The target is the transcriptional regulator HTH-type FeoC domain-containing protein from Clostridium.

Target sequence: MLSKLLEGLEKALKNYKIKLTDNQIQSLSEILDFYSGGVIPMRTVRRELNLSMDETEDLMIYLETKGILKSAYKVYCPDKSECIREEIYDDVRDIPKAHCDKCDERCIYLKNIIVVFKVV

Starting nanobody sequence: QVQLQESGGGLVQAGGSLRLSCAGSGRTSHILLMAWFRQAPGKEREFVSSIILVEGYTVYRDSVKGRFTIARDNAANAVYLQMNSLKPEDTAVYYCAAEGRFSIDFYWGQGTQVTVSS

Co-folded model of the target and the binder:
């Protein structure tokens, strides 16, 4: 039996640069289903598919280009000893321009952002 | 992984213009943003401008808004900084920087000198 998600994954991965096994594709479909509508942890994908970190990063970017994932932005406070901000924003324009009361720097313009992926 | 090379610095009179360029090479598909920083002698390095490469969202230090414009050329893996109405206080070494999508560490270029004479 082919789920719609599994079928979509097989189609998207047909021409991907690394040939994933049927077991890896099945595992990926289960992870995407479990995290549907939320943040998919990249380390979980790496572990369950037995990929290197570089291979995992490349796969997640590829899945975004196929519309299966979308990027969101996790923002950290520059002075994490005084203020910890671990909020996730769907759009960079939603990131507050004002800093927390513990630091003066704008959160978006320094080394404060990393990408996380949401399942579409 | 990512290497950055600045160019376009030089000597200019106050009120003049310069255009800085930064070319990226290596694993450039993983770059989230590129930015310009500057450092004057005896001062700490300070943020000037940044751009999120995929979305084109730009940020500027307040003191350069309206005078400086950051722009991207994603096909060339490059950004540039158009600096207009230059003032002596803009004199600094200008550094290109890039932040990867999955790390908060920056990659840095070697810097290019901008000198604005009065």

Nothing here is measured in the laboratory: structures and binding effects alike are computed predictions.

## Trial 1: R101->K

The mutation R101->K lies in the binder's CDR3 (numbering is sequential along each chain). The arginine rests against target I61 and V115, forms a salt bridge with E64, and shares a backbone-to-backbone hydrogen bond with V115. The change is favored by the calculation and becomes the running best.

Lysine keeps both interactions with V115 but gives up I61 and E64, and binder H30 loses a hydrogen bond to target E57. A slimmer cation may fit more easily, though the contacts alone do not explain the gain.

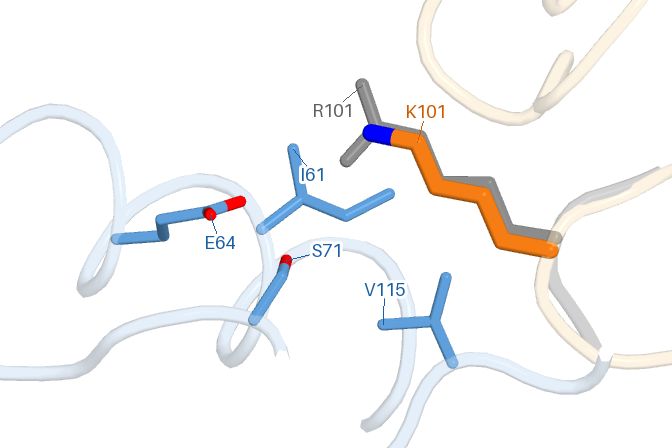
R101->K, with the old side chain in gray, the new one in orange, and target I61, E64, S71 and V115 in blue. Dashes in these pictures mark polar contacts in a single prediction; the text follows the consensus of the predictions, so the two can differ.

## Trial 2: E99->K

E99->K reverses a charge in CDR3, where the glutamate only grazes target K111, N112 and I113. The modelled interface improves, and K99 is carried forward.

The lysine lies along target L110 and K111 and hydrogen-bonds to the backbone of I113. Placing one lysine beside another might look unpromising, but its long hydrocarbon stem probably supplies packing while its tip reaches a backbone carbonyl.

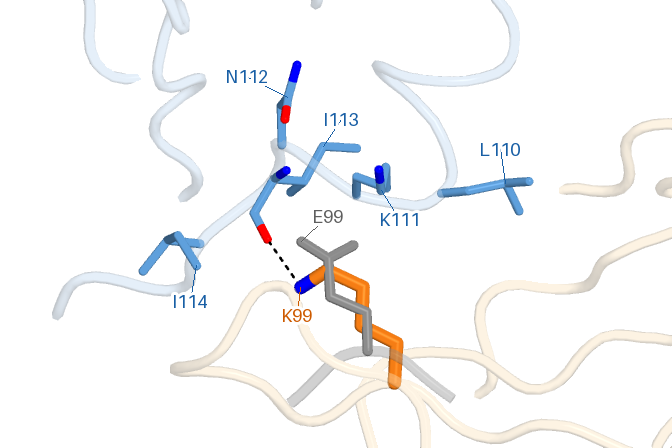
E99->K beside the target stretch from L110 to I114.

## Trial 3: L33->M

In CDR1, L33->M replaces a leucine that touches target L110. Predicted binding is about the same, so the running best keeps L33.

Methionine touches the same residue and finds no other partner. Either hydrophobic side chain seems adequate for this contact.

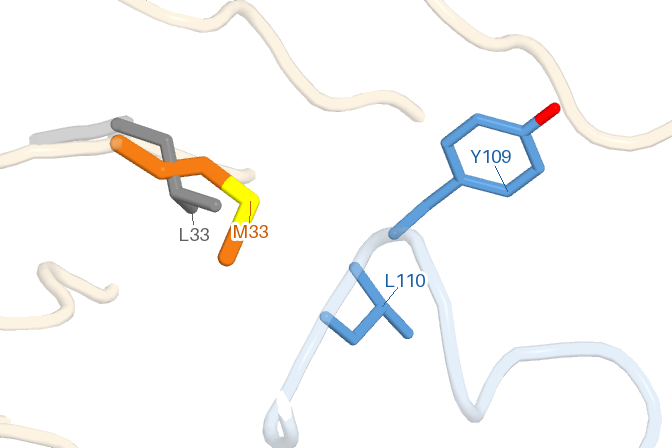
L33->M with target Y109 and L110.

## Trial 4: I104->L

I104->L moves the branch point of a CDR3 side chain that makes only glancing contact with target K111 and I114. The calculation shows no real preference, and the mutation is not kept.

Leucine settles against target N112 and I114, but this added aliphatic contact is apparently too modest to matter.

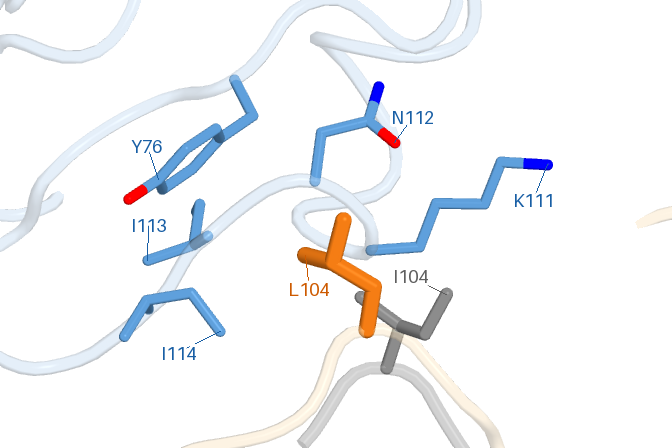
I104->L with target Y76 and K111 to I114.

## Trial 5: F102->I

F102->I removes a CDR3 aromatic ring that sits among target M42, E57, I61, V115 and F117. The modelled interface deteriorates sharply, and F102 stays.

Isoleucine reaches only M42 and E57. Elsewhere, binder R27 gains a salt bridge to target E57, while binder E55 stops packing against target Y73. The likely problem is that a shorter, branched side chain cannot span the hydrophobic surface that the ring covers.

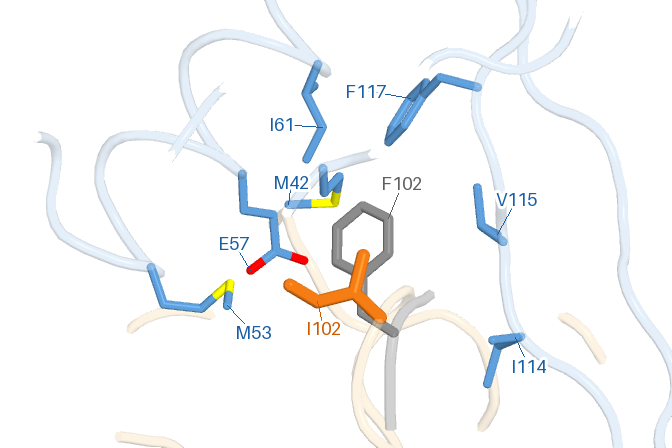
F102->I among target residues including M42, E57, I61, V115 and F117.

## Trial 6: E55->K and I104->N

This trial pairs E55->K in CDR2 with I104->N in CDR3. The glutamate hydrogen-bonds to target Y73, leans on Y73 and V92, and lies near the like-charged D91; the isoleucine skims target K111 and I114. The pair performs much like the running best in silico, and neither is retained.

K55 keeps V92, loses Y73 and sits near the positive target R93, perhaps exchanging one repulsion for another. N104 packs against target Y76 and hydrogen-bonds to it, and binder L32 gains contact with target Y73. Gains and losses may cancel, but the mutations cannot be judged separately here.

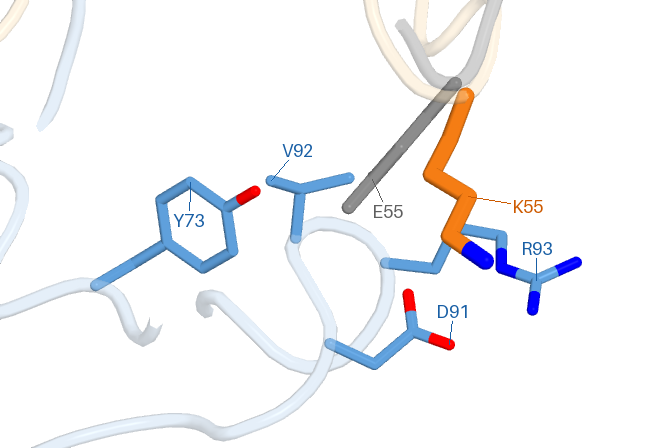
E55->K with target Y73, D91, V92 and R93.

## Trial 7: V54->A and I104->F

V54->A in CDR2 comes together with I104->F in CDR3. The valine has no stable contact with the target, and the isoleucine just brushes target K111 and I114. The combination is predicted to strengthen binding, and both mutations enter the running best.

A54 also lacks a stable partner, whereas F104 lies against target Y76, N112 and I114. Binder L32 picks up target Y73. The broad ring is a plausible source of the gain, but neither mutation is tested alone, and alanine could act through the shape of its loop.

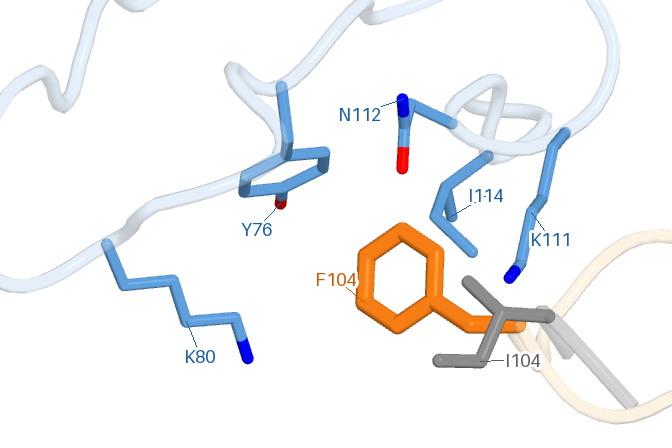
I104->F with target Y76, K80, K111, N112 and I114.

## Trial 8: L32->F and V59->L

L32->F in CDR1 and V59->L in CDR2 each enlarge a hydrophobic side chain. L32 contacts target Y73 and I113, while V59 scarcely reaches target Y109 and L110. Predicted binding hardly changes, and both mutations are dropped.

F32 adds target V92 and V115 to the leucine's partners, and L59 only grazes L110. Touching more residues need not improve a design; leucine may already provide the useful packing at position 32.

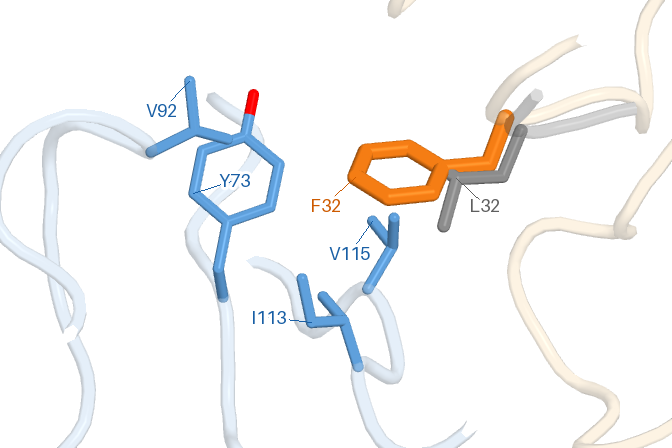
L32->F with target Y73, V92, I113 and V115.

## Trial 9: R27->K

R27->K exchanges cations in CDR1, where the arginine rests on target D54 and forms salt bridges with D54 and D58. The mutation is expected neither to help nor to hurt, so R27 remains.

Lysine makes only faint contact with the two aspartates. The salt bridges may be worth little in competition with water, or a positive charge near this acidic patch may be enough.

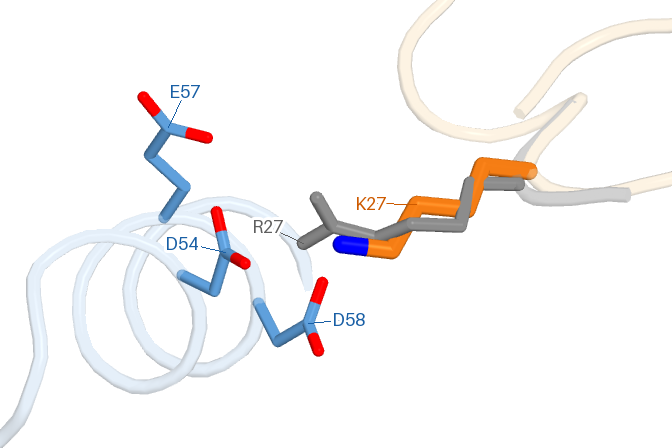
R27->K facing target D54, E57 and D58.

## Trial 10: H30->I

H30->I replaces a CDR1 histidine that lies against target E57 and I61 and hydrogen-bonds to D58. The variant comes out about level with the running best in the calculation and is set aside.

Isoleucine loses the hydrogen bond and most of the packing. Meanwhile, binder R27 gains a salt bridge to target E57 and binder L32 reaches target V115, so neighbors in the loop may compensate.

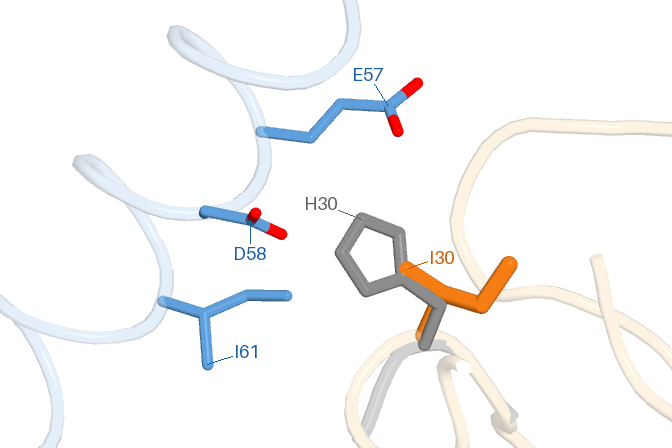
H30->I with target E57, D58 and I61.

## Trial 11: K101->L

K101->L removes the charge from the CDR3 residue that packs against target V115 and pairs with its backbone. This variant underperforms in silico, and K101 is retained.

Leucine preserves both interactions and adds target I61. Binder R27 and H30 gain polar contacts with the target's acidic patch, while binder L32 loses target Y73. These changes give no clear explanation. Both arginine and leucine touch I61 yet trail lysine, which suggests that a slender, charged side chain matters more here than that extra packing.

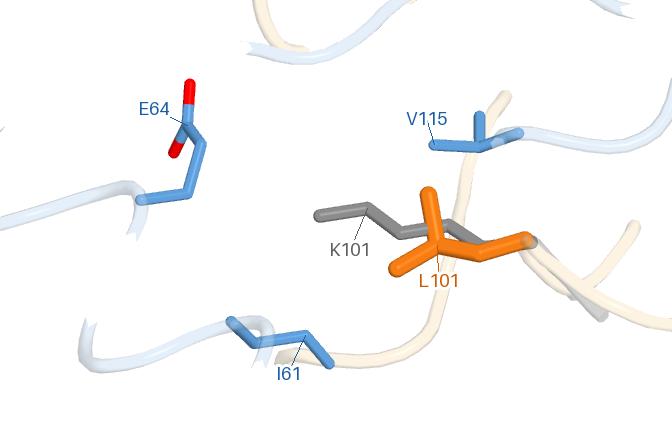
K101->L with target I61, E64 and V115.

## Trial 12: E55->A

E55->A trims the CDR2 glutamate. In the running best, it hydrogen-bonds to target Y73, touches V92, sits near D91, and engages R93 through both a salt bridge and a hydrogen bond from its own backbone. The computed outcome is essentially unchanged, and E55 stays.

Alanine retains only the backbone hydrogen bond. Relief from repulsion by D91 may offset the lost side-chain interactions.

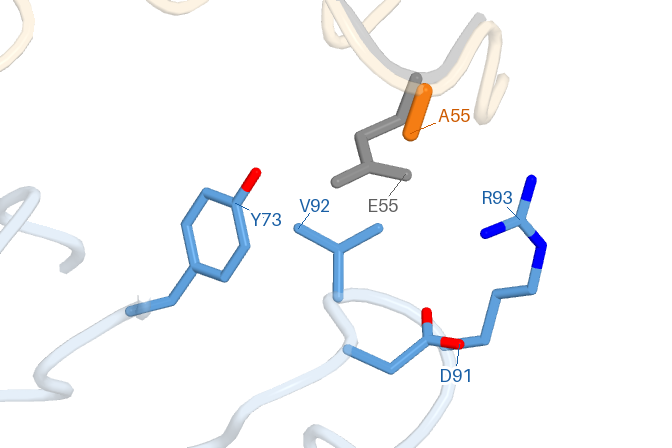
E55->A with target Y73, D91, V92 and R93.

## Trial 13: F104->H

F104->H puts a smaller, more polar ring in place of the CDR3 phenylalanine that contacts target Y76, N112 and I114. The calculation rates the two about equally, leaving F104 in place.

Histidine packs against target Y76, K111 and I114 and hydrogen-bonds to the K111 backbone. Both rings bridge Y76 and I114, which may be why one can stand in for the other.

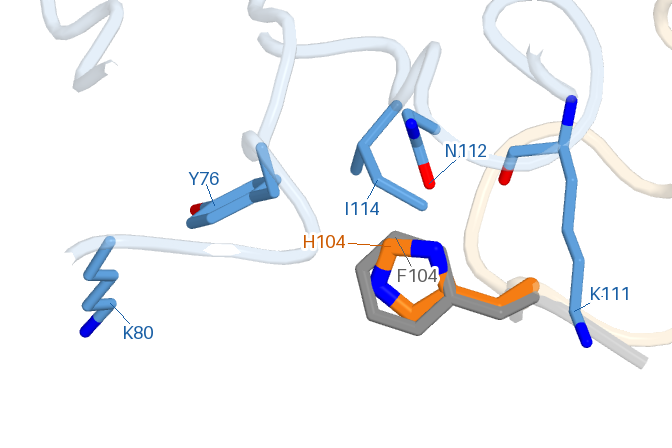
F104->H with target Y76, K80, K111, N112 and I114.

## Trial 14: L32->D

L32->D introduces an acid into CDR1, where the leucine sits against target Y73 and I113. The mutation is predicted to weaken binding and is rejected.

Aspartate loses both partners and touches only target V115. This surface accepts leucine or phenylalanine, so the likely cost is lost hydrophobic packing, together with stripping water from a carboxylate that has no countercharge.

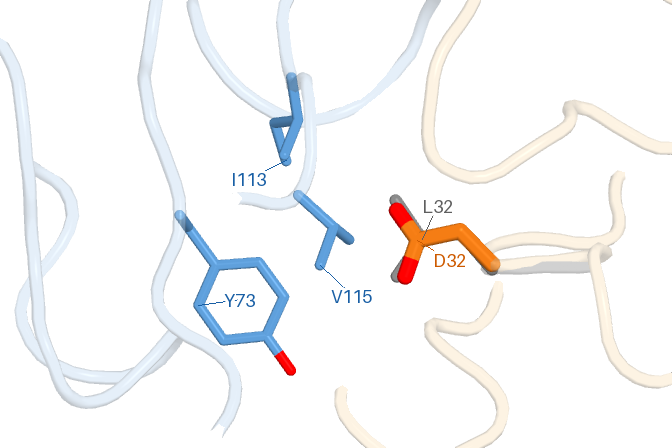
L32->D with target Y73, I113 and V115.

## Trial 15: Y57->D

Y57->D replaces a CDR2 tyrosine that lies across target V92, R93 and Y109 and hydrogen-bonds to K97 and Y109. The modelled interface is about as good as before, and the running best keeps Y57.

Aspartate holds on only to the packing against R93. The contacts do not explain why so much can be lost so cheaply, although an acid may suit the basic surroundings.

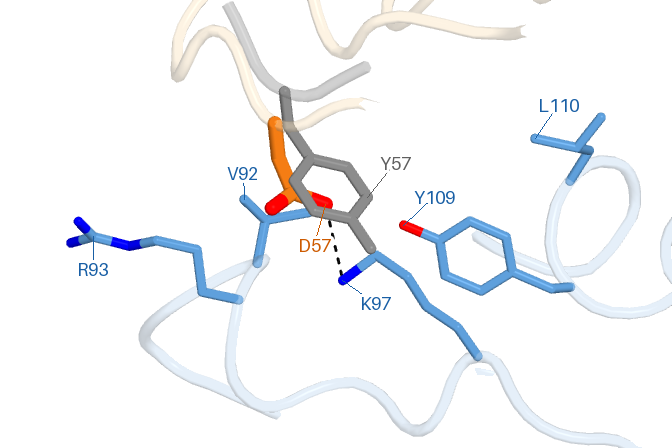
Y57->D with target V92, R93, K97, Y109 and L110.

## Trial 16: S29->E

S29->E lengthens and charges a CDR1 residue that is only just in touch with target I61. The predicted effect is neutral, and the mutation is not adopted.

Glutamate packs against I61 but brings its negative charge near target D58, and these effects may balance. Binder V59 also gains a contact with target R106.

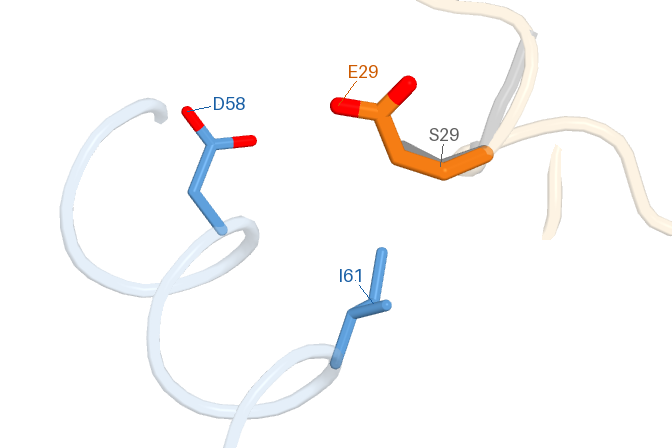
S29->E with target D58 and I61.

## Trial 17: F102->I

F102->I returns, now in a binder carrying A54 and F104. The CDR3 ring still contacts target M42, E57, I61, V115 and F117. The mutation is disfavored by the calculation, and F102 is kept.

Isoleucine touches target M42, M53 and E57. Binder H30 gains a hydrogen bond to target E57, and binder L32 trades target Y73 for V115. The penalty is less severe than in trial 5, but both times position 102 loses I61, V115 and F117, which points to the ring's reach as the important property.

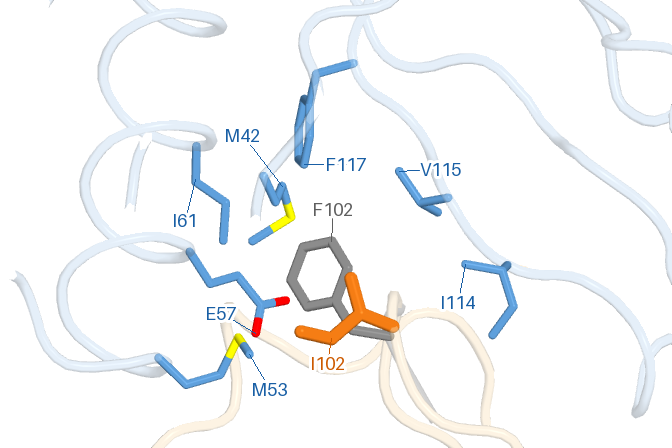
F102->I among target residues including M42, M53, E57, I61, V115 and F117.

## Trial 18: H30->L and E55->G

H30->L in CDR1 is combined with E55->G in CDR2. The histidine contacts target E57, D58 and I61, while the glutamate engages target Y73, V92 and R93 close to D91. Together the mutations make little difference in silico, and neither is kept.

L30 retains only E57, and G55 merely brushes V92. As in trial 10, binder R27 gains a salt bridge to target E57 and binder L32 reaches target V115. The result fits the earlier signs that both positions tolerate substitution.

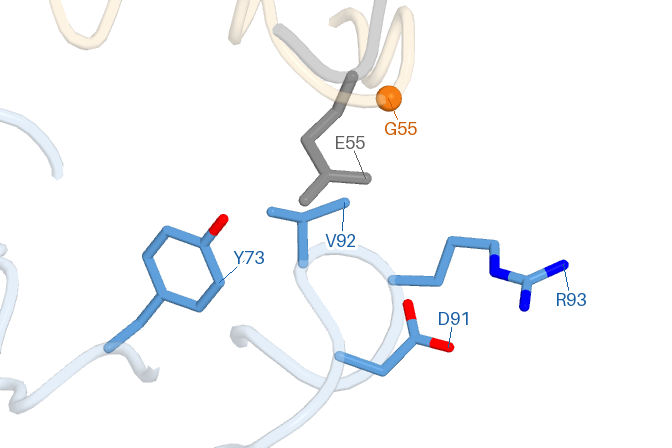
E55->G with target Y73, D91, V92 and R93.

## The final design

The overall best comes from trial 7 and carries V54->A, E99->K, R101->K and I104->F. It outperforms the starting nanobody in silico by a wide margin, and its interface is predicted with confidence.

Final sequence: QVQLQESGGGLVQAGGSLRLSCAGSGRTSHILLMAWFRQAPGKEREFVSSIILAEGYTVYRDSVKGRFTIARDNAANAVYLQMNSLKPEDTAVYYCAAKGKFSFDFYWGQGTQVTVSS

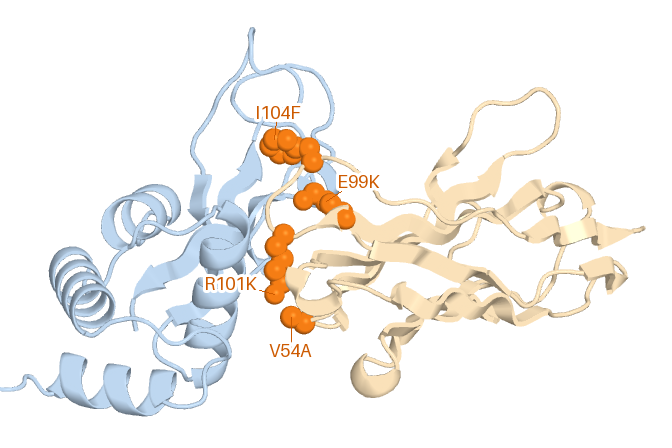
The final complex, with the target in pale blue, the binder in pale orange, and the side chains that differ from the start as orange spheres.

## What this target wants from a binder

The predictions favor an interface carried by CDR3 along the target segment from K111 to F117, with support from CDR1. At binder position 102, they favor a large aromatic ring reaching target M42, I61, V115 and F117. Lysine is preferred to glutamate at binder position 99, where it hydrogen-bonds to the target I113 backbone, and to arginine or leucine at 101, which pairs with the backbone of target V115.

Binder position 32 is best served by a hydrophobe, leucine or phenylalanine, against target Y73 and I113. Phenylalanine or histidine suits binder position 104, between target Y76 and I114, although the gain with F104 is seen only together with A54.

Binder positions 27, 29, 30, 33, 55, 57 and 59 tolerate the substitutions tried, even where salt bridges or hydrogen bonds disappear, so a contact in a model is not proof of importance. The predictions argue against replacing the ring at 102 with a shorter branched side chain, putting an acid at 32, or exchanging the lysine at 101 for a hydrophobe such as leucine.